# Shaping a nanobody against a Stomatobaculum SH3 domain-containing protein

The starting design is a 115-residue nanobody that meets its target with all three of its CDR loops and part of its framework. The target is an SH3 domain-containing protein from Stomatobaculum, and the sequence used may be just one domain of it. All structures and effects on binding described here come from computer prediction, not laboratory measurement.

Target sequence: MYLVCRSAAMYHSLTMFVSNCAESISLRESPSTQARALRQSPFGAPVTVLESAENGFYEVIYNGRRGYALAQYLSY

Starting nanobody: QVQLQESGGGLVQAGGSLRLSCAASGSPVSNYVNTWYRQAPGKQREWVATMLRSGDTYYASSVEGRFTLSRDNAKNTVYLQMNSLKPEDTAVYYCNLYRRRVHYWGQGTQVTVSS

Computed backbone of the complex, before any changes:
Amino acid sequence: MYLVCRSAAMYHSLTMFVSNCAESISLRESPSTQARALRQSPFGAPVTVLESAENGFYEVIYNGRRGYALAQYLSY
Amino acid sequence: QVQLQESGGGLVQAGGSLRLSCAASGSPVSNYVNTWYRQAPGKQREWVATMLRSGDTYYASSVEGRFTLSRDNAKNTVYLQMNSLKPEDTAVYYCNLYRRRVHYWGQGTQVTVSS
């Protein structure tokens, strides 16, 4: 029995879109508003939601980069 | 009331180039976040590229290095320069302007890339 299916199922199940912002949001290296911003994700860009994280963040993949974004800025 | 008119689509061989234009009337394009989306038959609409009001640009990884956004404020037009085109770039391309929760859309322009 191999756990690849569990990982794949977790990682491809949910697409959300950057929203509720003026122009863009930060993709951060850890789930904190004080964490280093890795890049900006503009309004309307898709992200893949992997898991909920602390402090109101989701762990996401944006444009091939893994990081954390505030859930309040993501919508279906 | 902002109105958008897209143009510049067409048929091109793989490896070729096209420049899409999105001419706006009713308000300066520089007041808006500009996004290009594309949609191929039977597929979901795909984000392609965004220019913020500052002029900062962001690209989907599938087009980065090949597509370039620009803006000409005197002509009130935004452009998507598409180089090194591939068959997978075949789609209807839509211009979007966004500000203050309001979206304005163009009608779309067809891009067809033959191999």
């Amino acid at each position: 029995m191999y756990l690849v299916c569990r990982s794949a199922a977790m990682y491809h199940s949910l697409t959300m879109f950057v929203s509720n912002c003026a122009e863009s949001i930060s993709l951060r290296e850890s789930p904190s508003t004080q964490a280093r911003a890795l890049r900006q994700s503009p309004f309307g860009a898709p992200v893949t939601v992997l898991e909920s994280a602390e402090n109101g963040f989701y762990e996401v993949i944006y444009n091939g980069r893994r990081g954390y974004a505030l859930a309040q800025y993501l919508s279906y | 009331q902002v109105q958008l008119q897209e143009s510049g689509g067409g048929l091109v061989q793989a490896g070729g180039s096209l420049r899409l234009s999105c001419a706006a009337s009713g308000s300066p394009v520089s007041n808006y976040v500009n996004t290009w989306y594309r949609q191929a038959p039977g597929k979901q609409r795909e984000w392609v590229a965004t220019m913020l009001r500052s002029g900062d640009t962001y690209y989907a990884s599938s087009v980065e290095g090949r597509f370039t956004l620009s803006r000409d404020n005197a002509k009130n037009t935004v452009y998507l320069q598409m180089n090194s085109l591939k068959p997978e770039d075949t789609a209807v391309y839509y211009c979007n302007l966004y500000r203050r929760r309001v979206h304005y859309w163009g009608q779309g322009t067809q891009v067809t890339v033959s191999s």

Residues are numbered sequentially along each chain, not by an antibody scheme. The binder's framework residue Trp47 lies across target Pro42, Ala45, Pro46 and Tyr62. In CDR2, Thr50 touches target Pro42, and Tyr58 rests against target Gln40 and Pro42. Binder Tyr59 and Ser61 make backbone hydrogen bonds to target Asn63.

Val33 of CDR1 and Leu52 and Arg53 of CDR2 gather around the target's loop residue Glu23. From CDR3, Tyr98 and His103 lean on Phe43 in another target loop. Each round makes one or more substitutions in the current lead, meaning the best design so far.

1. Do tyrosine 98 to tryptophan and arginine 101 to histidine together improve or worsen predicted binding? They worsen it greatly. In the current lead, Tyr98 sits against target Phe43, while Arg101, also in CDR3, only grazes target Asn20. The variant cannot be placed reliably on the target, so there are no new contacts to interpret, and this round cannot separate the two effects.

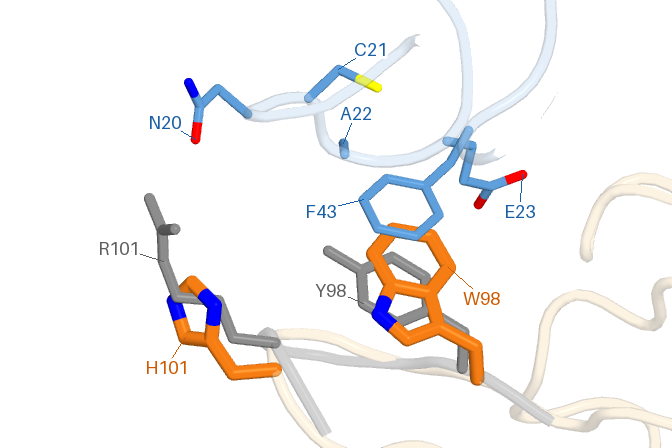
Tyrosine 98 to tryptophan and arginine 101 to histidine, with old side chains in gray, new ones in orange, and target Asn20, Cys21, Ala22, Glu23 and Phe43 in blue. Only one of the repeated predictions is pictured each time, with dashes for its possible hydrogen bonds; some don't hold up in repeat predictions, and the text doesn't count them.

2. How does tyrosine 59 to threonine, paired with tyrosine 98 to tryptophan, stack up against the current lead? Far behind it in predicted binding. Binder Tyr59 reaches target Asn63 through its backbone, which threonine could also offer, while Tyr98 lies against target Phe43. Again no dependable complex emerges. The bulky tryptophan is common to both rounds, which makes it a suspect, though neither round tests it alone.

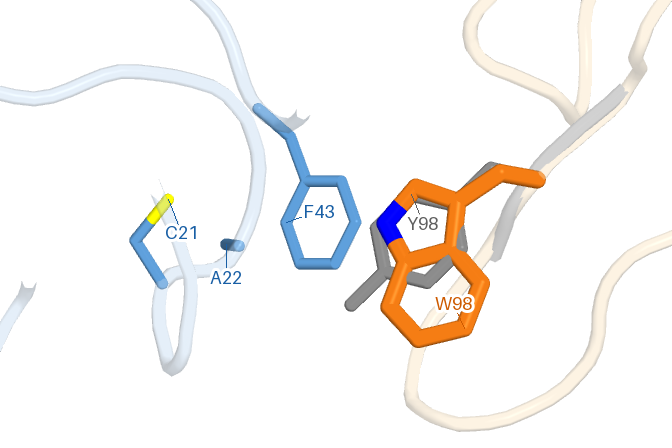
Tyrosine 98 to tryptophan, with the variant laid onto the earlier design's pose beside target Cys21, Ala22 and Phe43.

3. What is the verdict on tyrosine 59 to alanine? Beneficial, according to the prediction, and this variant becomes the current lead. The backbone hydrogen bond from this CDR2 position to target Asn63 survives removal of the aromatic ring. The ring therefore seems unnecessary, but the unchanged contact does not explain the gain.

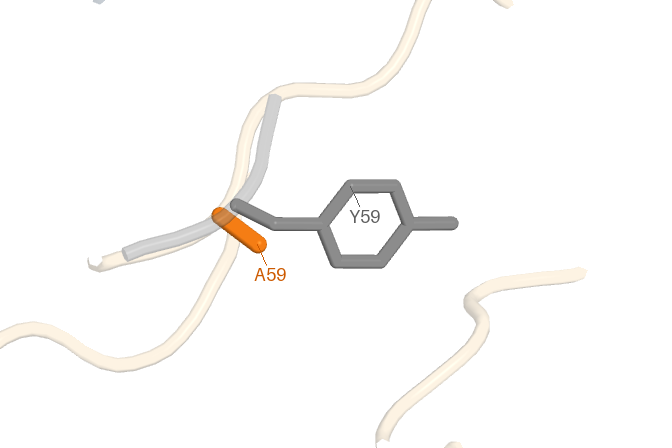
Tyrosine 59 to alanine, with no target residue close enough to be drawn.

4. Does arginine 101 to lysine improve or worsen modelled binding? It worsens it. In the current lead, Arg101 now forms a hydrogen bond to target Asn20. Lysine keeps the positive charge, but trades a broad guanidinium group for a compact amine and finds no lasting contact with the target. Whether that missing contact causes the decline is uncertain.

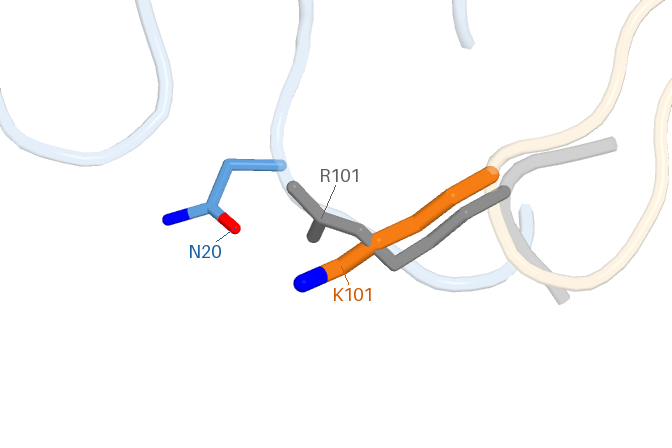
Arginine 101 to lysine beside target Asn20.

5. How does a variant with tyrosine 98 to serine and histidine 103 to phenylalanine compare with the current lead? Its computed binding falls far behind. Both original CDR3 residues touch target Phe43, and in this lead Tyr98 also hydrogen-bonds to the backbone of target Cys21. The variant has no trustworthy placement. Disturbing both partners of target Phe43 is a plausible cause, although either substitution could be responsible.

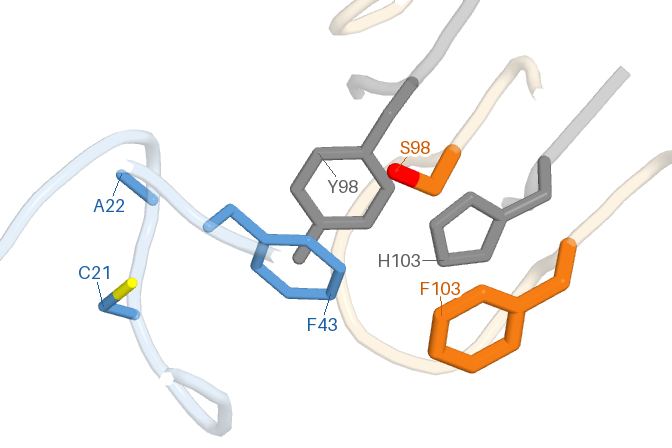
Tyrosine 98 to serine and histidine 103 to phenylalanine near target Cys21, Ala22 and Phe43.

6. And the verdict on alanine 59 to aspartate? Detrimental to predicted binding, so the binder keeps Ala59. Aspartate makes the same backbone hydrogen bond to target Asn63 as alanine and tyrosine do. It also introduces a negative charge, but the contacts give no reason for the decline.

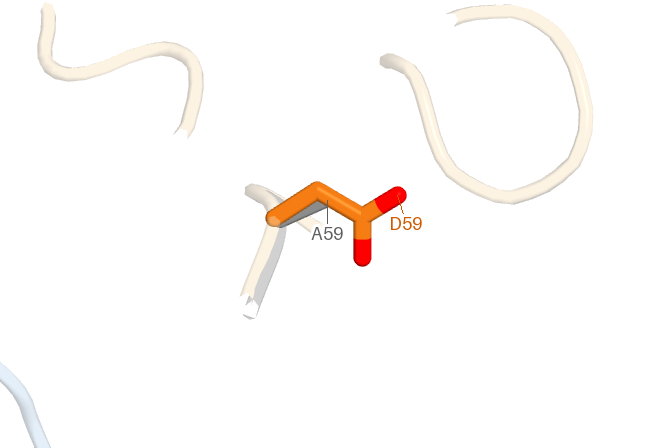
Alanine 59 to aspartate, with no target residue near enough to appear.

7. Is tyrosine 58 to aspartate expected to improve or worsen binding? To improve it, and Asp58 joins Ala59 in the current lead. The tyrosine rests against target Gln40 and Pro42. Aspartate instead forms a salt bridge with target Arg39, and both touches and hydrogen-bonds to target Tyr62. Elsewhere in CDR2, Leu52 gains contact with target Ser24. The likely lesson is that these target strands, offering a positive charge and a hydroxyl group, suit a carboxylate better than an aromatic ring.

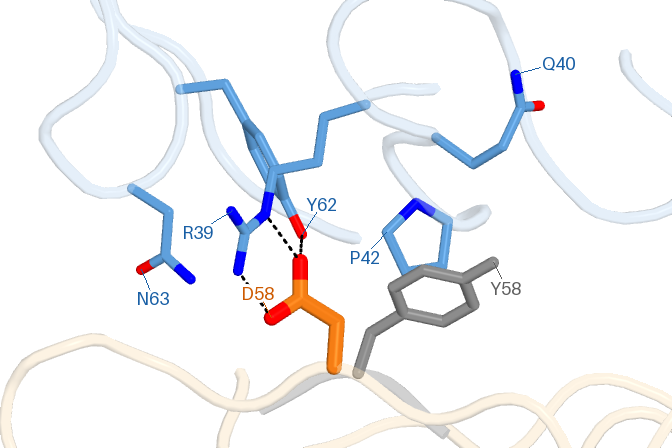
Tyrosine 58 to aspartate among target Arg39, Gln40, Pro42, Tyr62 and Asn63.

8. Where do threonine 50 to leucine and tyrosine 98 to leucine leave the design relative to the current lead? Far behind in modelled binding. Binder Thr50 touches target Pro42, while Tyr98 engages target Phe43 and the Cys21 backbone. With the two leucines, the binder's position becomes uncertain. A larger residue at 50 might crowd the proline, or a branched one at 98 might fit poorly, but the pair cannot be disentangled.

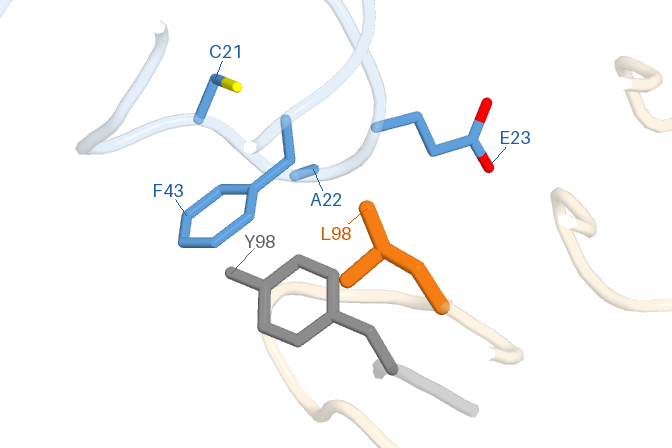
Tyrosine 98 to leucine near target Cys21, Ala22, Glu23 and Phe43.

9. What is the verdict on tyrosine 98 to tryptophan by itself? Strongly detrimental in the prediction. Tryptophan still reaches target Phe43 and also presses against target Ala22 and Glu23, while the hydrogen bond to the target's Cys21 backbone disappears. Binder Arg101 gains a hydrogen bond to target Asn20, yet the added contacts do not rescue the design. The double ring may be too bulky beside this target loop, which would also fit rounds 1 and 2.

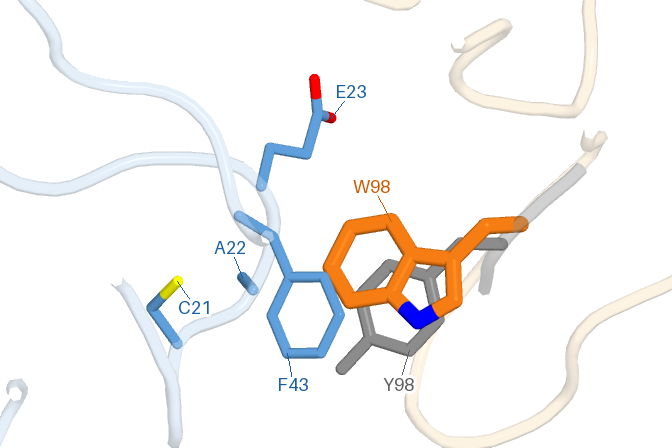
Tyrosine 98 to tryptophan beside target Cys21, Ala22, Glu23 and Phe43.

10. Do arginine 53 to threonine and tyrosine 98 to methionine improve or worsen computed binding? They improve it, and both pass into the current lead. Binder Arg53 lies against target Glu23, making a salt bridge and a backbone hydrogen bond. Threonine keeps the close contact and the backbone bond, and replaces the salt bridge with a side-chain hydrogen bond. Binder Met98, slender and flexible, stays against target Phe43 without bonding to target Cys21. Neither lost interaction appears essential, but the gain belongs to the pair and cannot be assigned to either substitution.

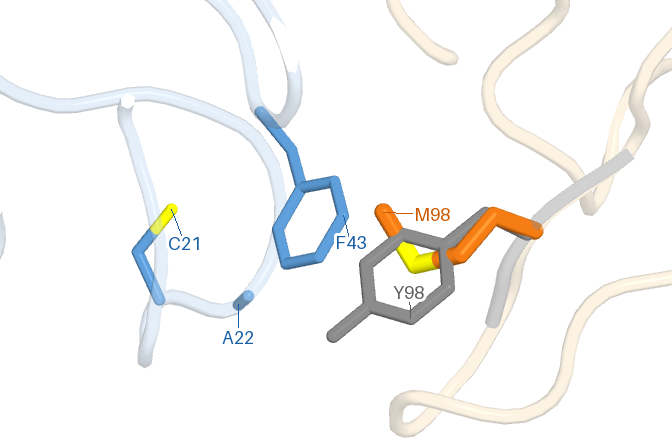
Tyrosine 98 to methionine beside target Cys21, Ala22 and Phe43.

11. How does valine 33 to lysine measure up against the current lead? It is predicted to bind far less well. This CDR1 valine sits against target Glu23, so a positive charge might look like a natural partner. Yet the variant finds no reliable arrangement on the target. Perhaps the long lysine cannot fit where the compact valine does, since opposite charges help only when the geometry allows.

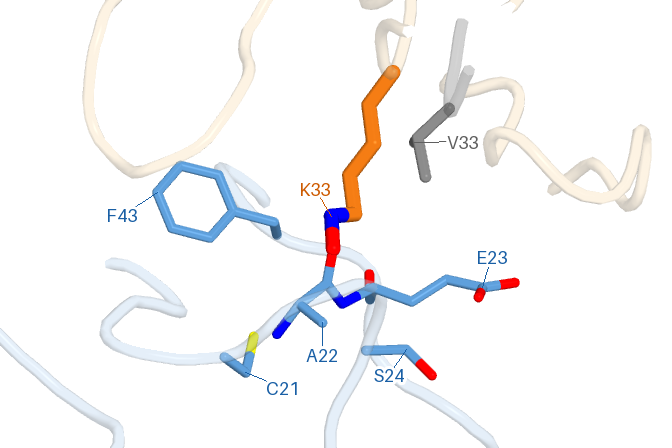
Valine 33 to lysine near target Cys21, Ala22, Glu23, Ser24 and Phe43.

12. What is the verdict on threonine 50 to glycine with leucine 52 to lysine? Highly detrimental to expected binding. In the current lead, Thr50 meets target Pro42, and Leu52 lies along target Glu23 and Ser24. The variant yields no dependable structure of the complex. Glycine removes a side chain and lysine puts a charge in place of a nonpolar contact, so either could undermine CDR2's fit.

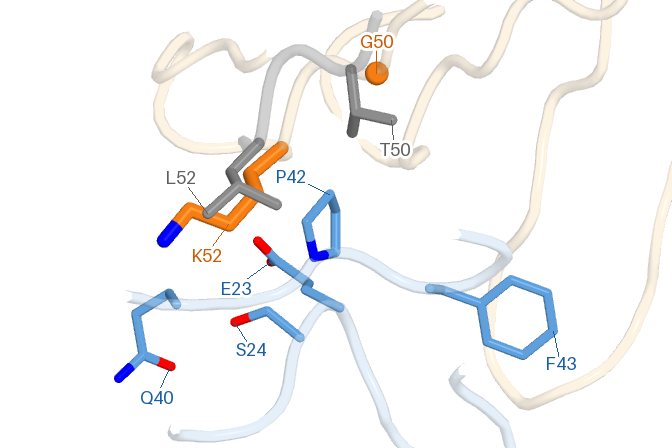
Threonine 50 to glycine and leucine 52 to lysine near target Glu23, Ser24, Gln40, Pro42 and Phe43.

13. Does aspartate 58 to glycine improve or worsen predicted binding? It worsens it sharply. Glycine has no side chain to pair with target Arg39 or hydrogen-bond to target Tyr62, and the binder can no longer be positioned with confidence. Taken with round 7, this suggests that aspartate contributes more than the mere removal of a large ring, although glycine may also loosen the backbone.

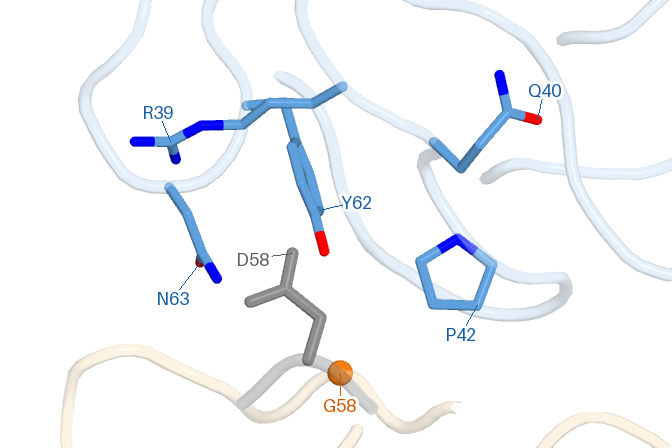
Aspartate 58 to glycine among target Arg39, Gln40, Pro42, Tyr62 and Asn63.

14. How does arginine 101 to leucine stack up against the current lead? Roughly level in predicted binding, and the lead keeps its arginine. Leucine gives up the hydrogen bond to target Asn20, but still touches that residue and also reaches target Phe43. Meanwhile binder Asp58 no longer nestles against target Tyr62. These changes may offset one another, or each may matter little.

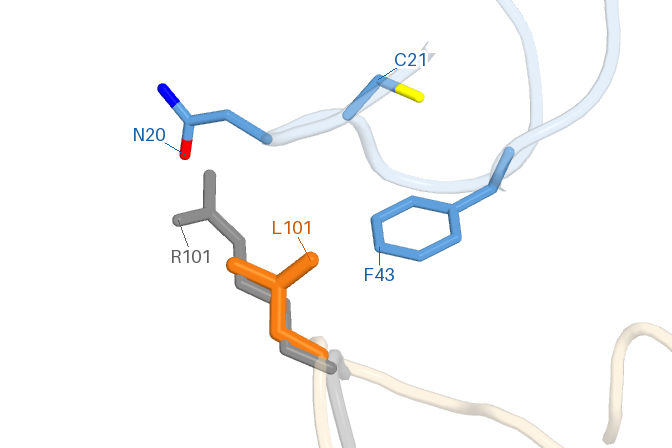
Arginine 101 to leucine beside target Asn20, Cys21 and Phe43.

15. What is the verdict on valine 33 to asparagine with leucine 52 to asparagine? Severely detrimental in the model. Binder Asn33 still touches target Glu23, but Asn52 loses leucine's hold on target Glu23 and Ser24. The unchanged binder Thr53 also loses all its contacts with that glutamate. New interactions appear elsewhere: binder Tyr37 hydrogen-bonds to the backbone of target Phe43, binder Met98 touches target Glu23, and binder Arg100 pairs backbone to backbone with target Ala22. The pattern suggests a shifted binder with this part of CDR2 pulled away, though neither substitution can be singled out.

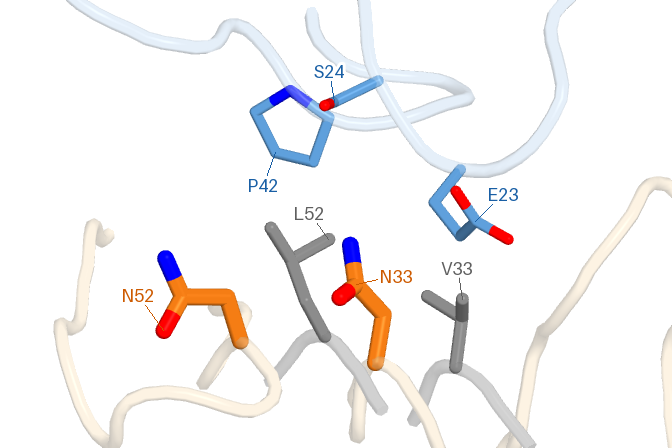
Valine 33 to asparagine and leucine 52 to asparagine near target Glu23, Ser24 and Pro42.

16. Does threonine 35 to asparagine improve or worsen modelled binding? It worsens it greatly. This CDR1 threonine only brushes target Phe43, and asparagine makes no persistent target contact. So small a difference does not explain so large a loss. The threonine might help support neighbouring binder residues, but that is conjecture.

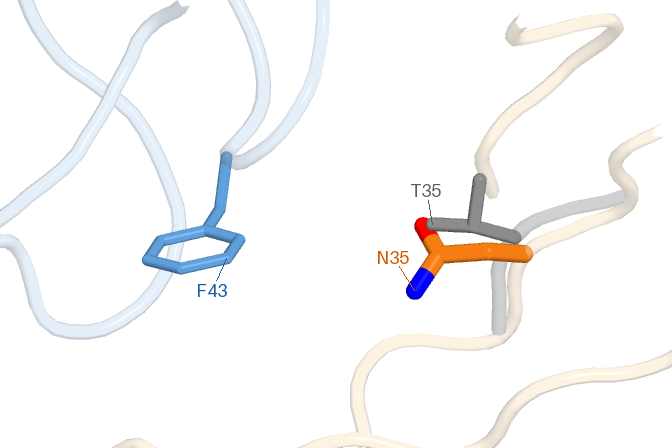
Threonine 35 to asparagine near target Phe43.

17. How does leucine 52 to aspartate compare with the current lead? It trails far behind in computed binding. Leucine provides a nonpolar surface against target Glu23 and Ser24, whereas the aspartate variant cannot be placed convincingly. Loss of that surface, possibly compounded by repulsion from the target's glutamate, is a reasonable inference. It also fits the paired rounds that put lysine or asparagine here.

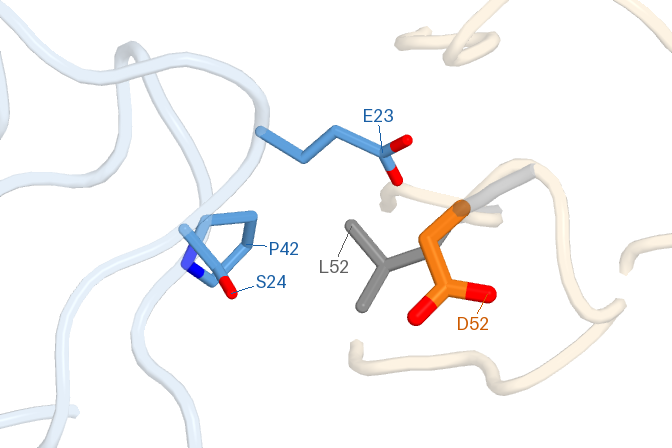
Leucine 52 to aspartate, with the variant laid onto the earlier design's pose beside target Glu23, Ser24 and Pro42.

18. What is the verdict on arginine 101 to glutamine? About neutral for predicted binding, so the current lead stands. Arginine touches and hydrogen-bonds to target Asn20, while glutamine only skims target Asn20 and Cys21. Since both leucine and glutamine manage without that hydrogen bond, its loss alone is unlikely to explain lysine's decline in round 4.

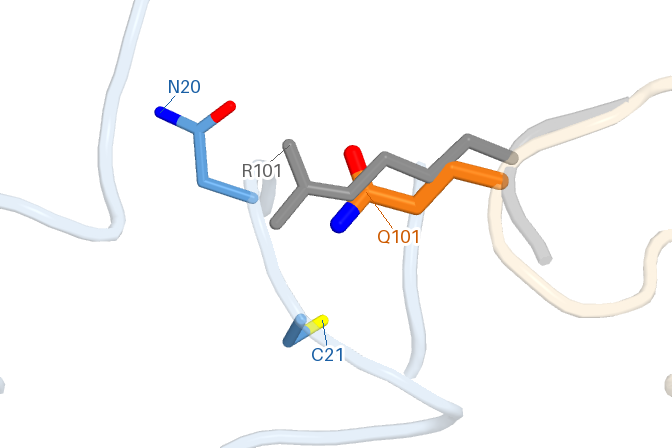
Arginine 101 to glutamine beside target Asn20 and Cys21.

The best design overall is the lead from round 10. It carries arginine 53 to threonine, tyrosine 58 to aspartate, tyrosine 59 to alanine and tyrosine 98 to methionine. It is predicted to bind far better than the starting nanobody, and its interface is modelled with confidence.

Final nanobody: QVQLQESGGGLVQAGGSLRLSCAASGSPVSNYVNTWYRQAPGKQREWVATMLTSGDTDAASSVEGRFTLSRDNAKNTVYLQMNSLKPEDTAVYYCNLMRRRVHYWGQGTQVTVSS

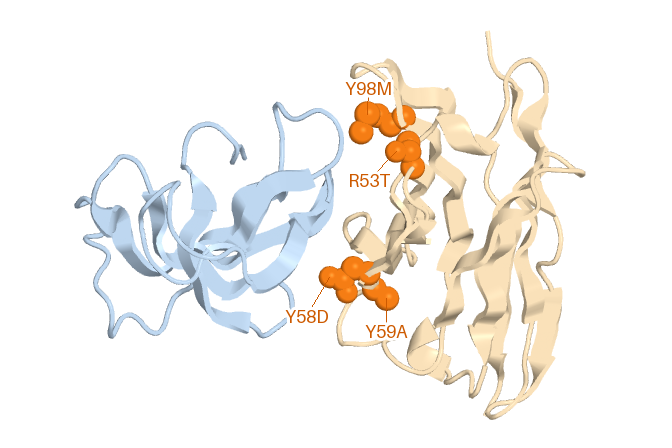
The whole final complex, with the target in pale blue, the binder in pale orange and the side chains that differ from the start as orange spheres.

For this target, the predictions favor a snug, largely nonpolar centre with well-placed polar contacts around it. Binder Trp47 covers target Pro42, Ala45, Pro46 and Tyr62, with binder Thr50 also against Pro42, while binder Met98 and His103 meet target Phe43. The evidence for keeping Trp47, Thr50 and His103 is mainly structural, since the first is never varied and the others change only in pairs.

The clearest polar preference is aspartate at binder position 58, facing target Arg39 and Tyr62. Around target Glu23, the favored binder combination is compact Val33, nonpolar Leu52 and hydrogen-bonding Thr53. Binder positions 59 and 61 hold target Asn63 through their backbones, with alanine the best residue tried at 59. Binder position 101, beside target Asn20, accepts arginine, leucine or glutamine about equally, but does less well with lysine.

In the binder, the predictions argue against tryptophan at 98, lysine at 33, asparagine at 35, aspartate at 52 and glycine at 58. They favor keeping uncharged, close-fitting side chains around target Glu23 and placing a complementary charge opposite target Arg39.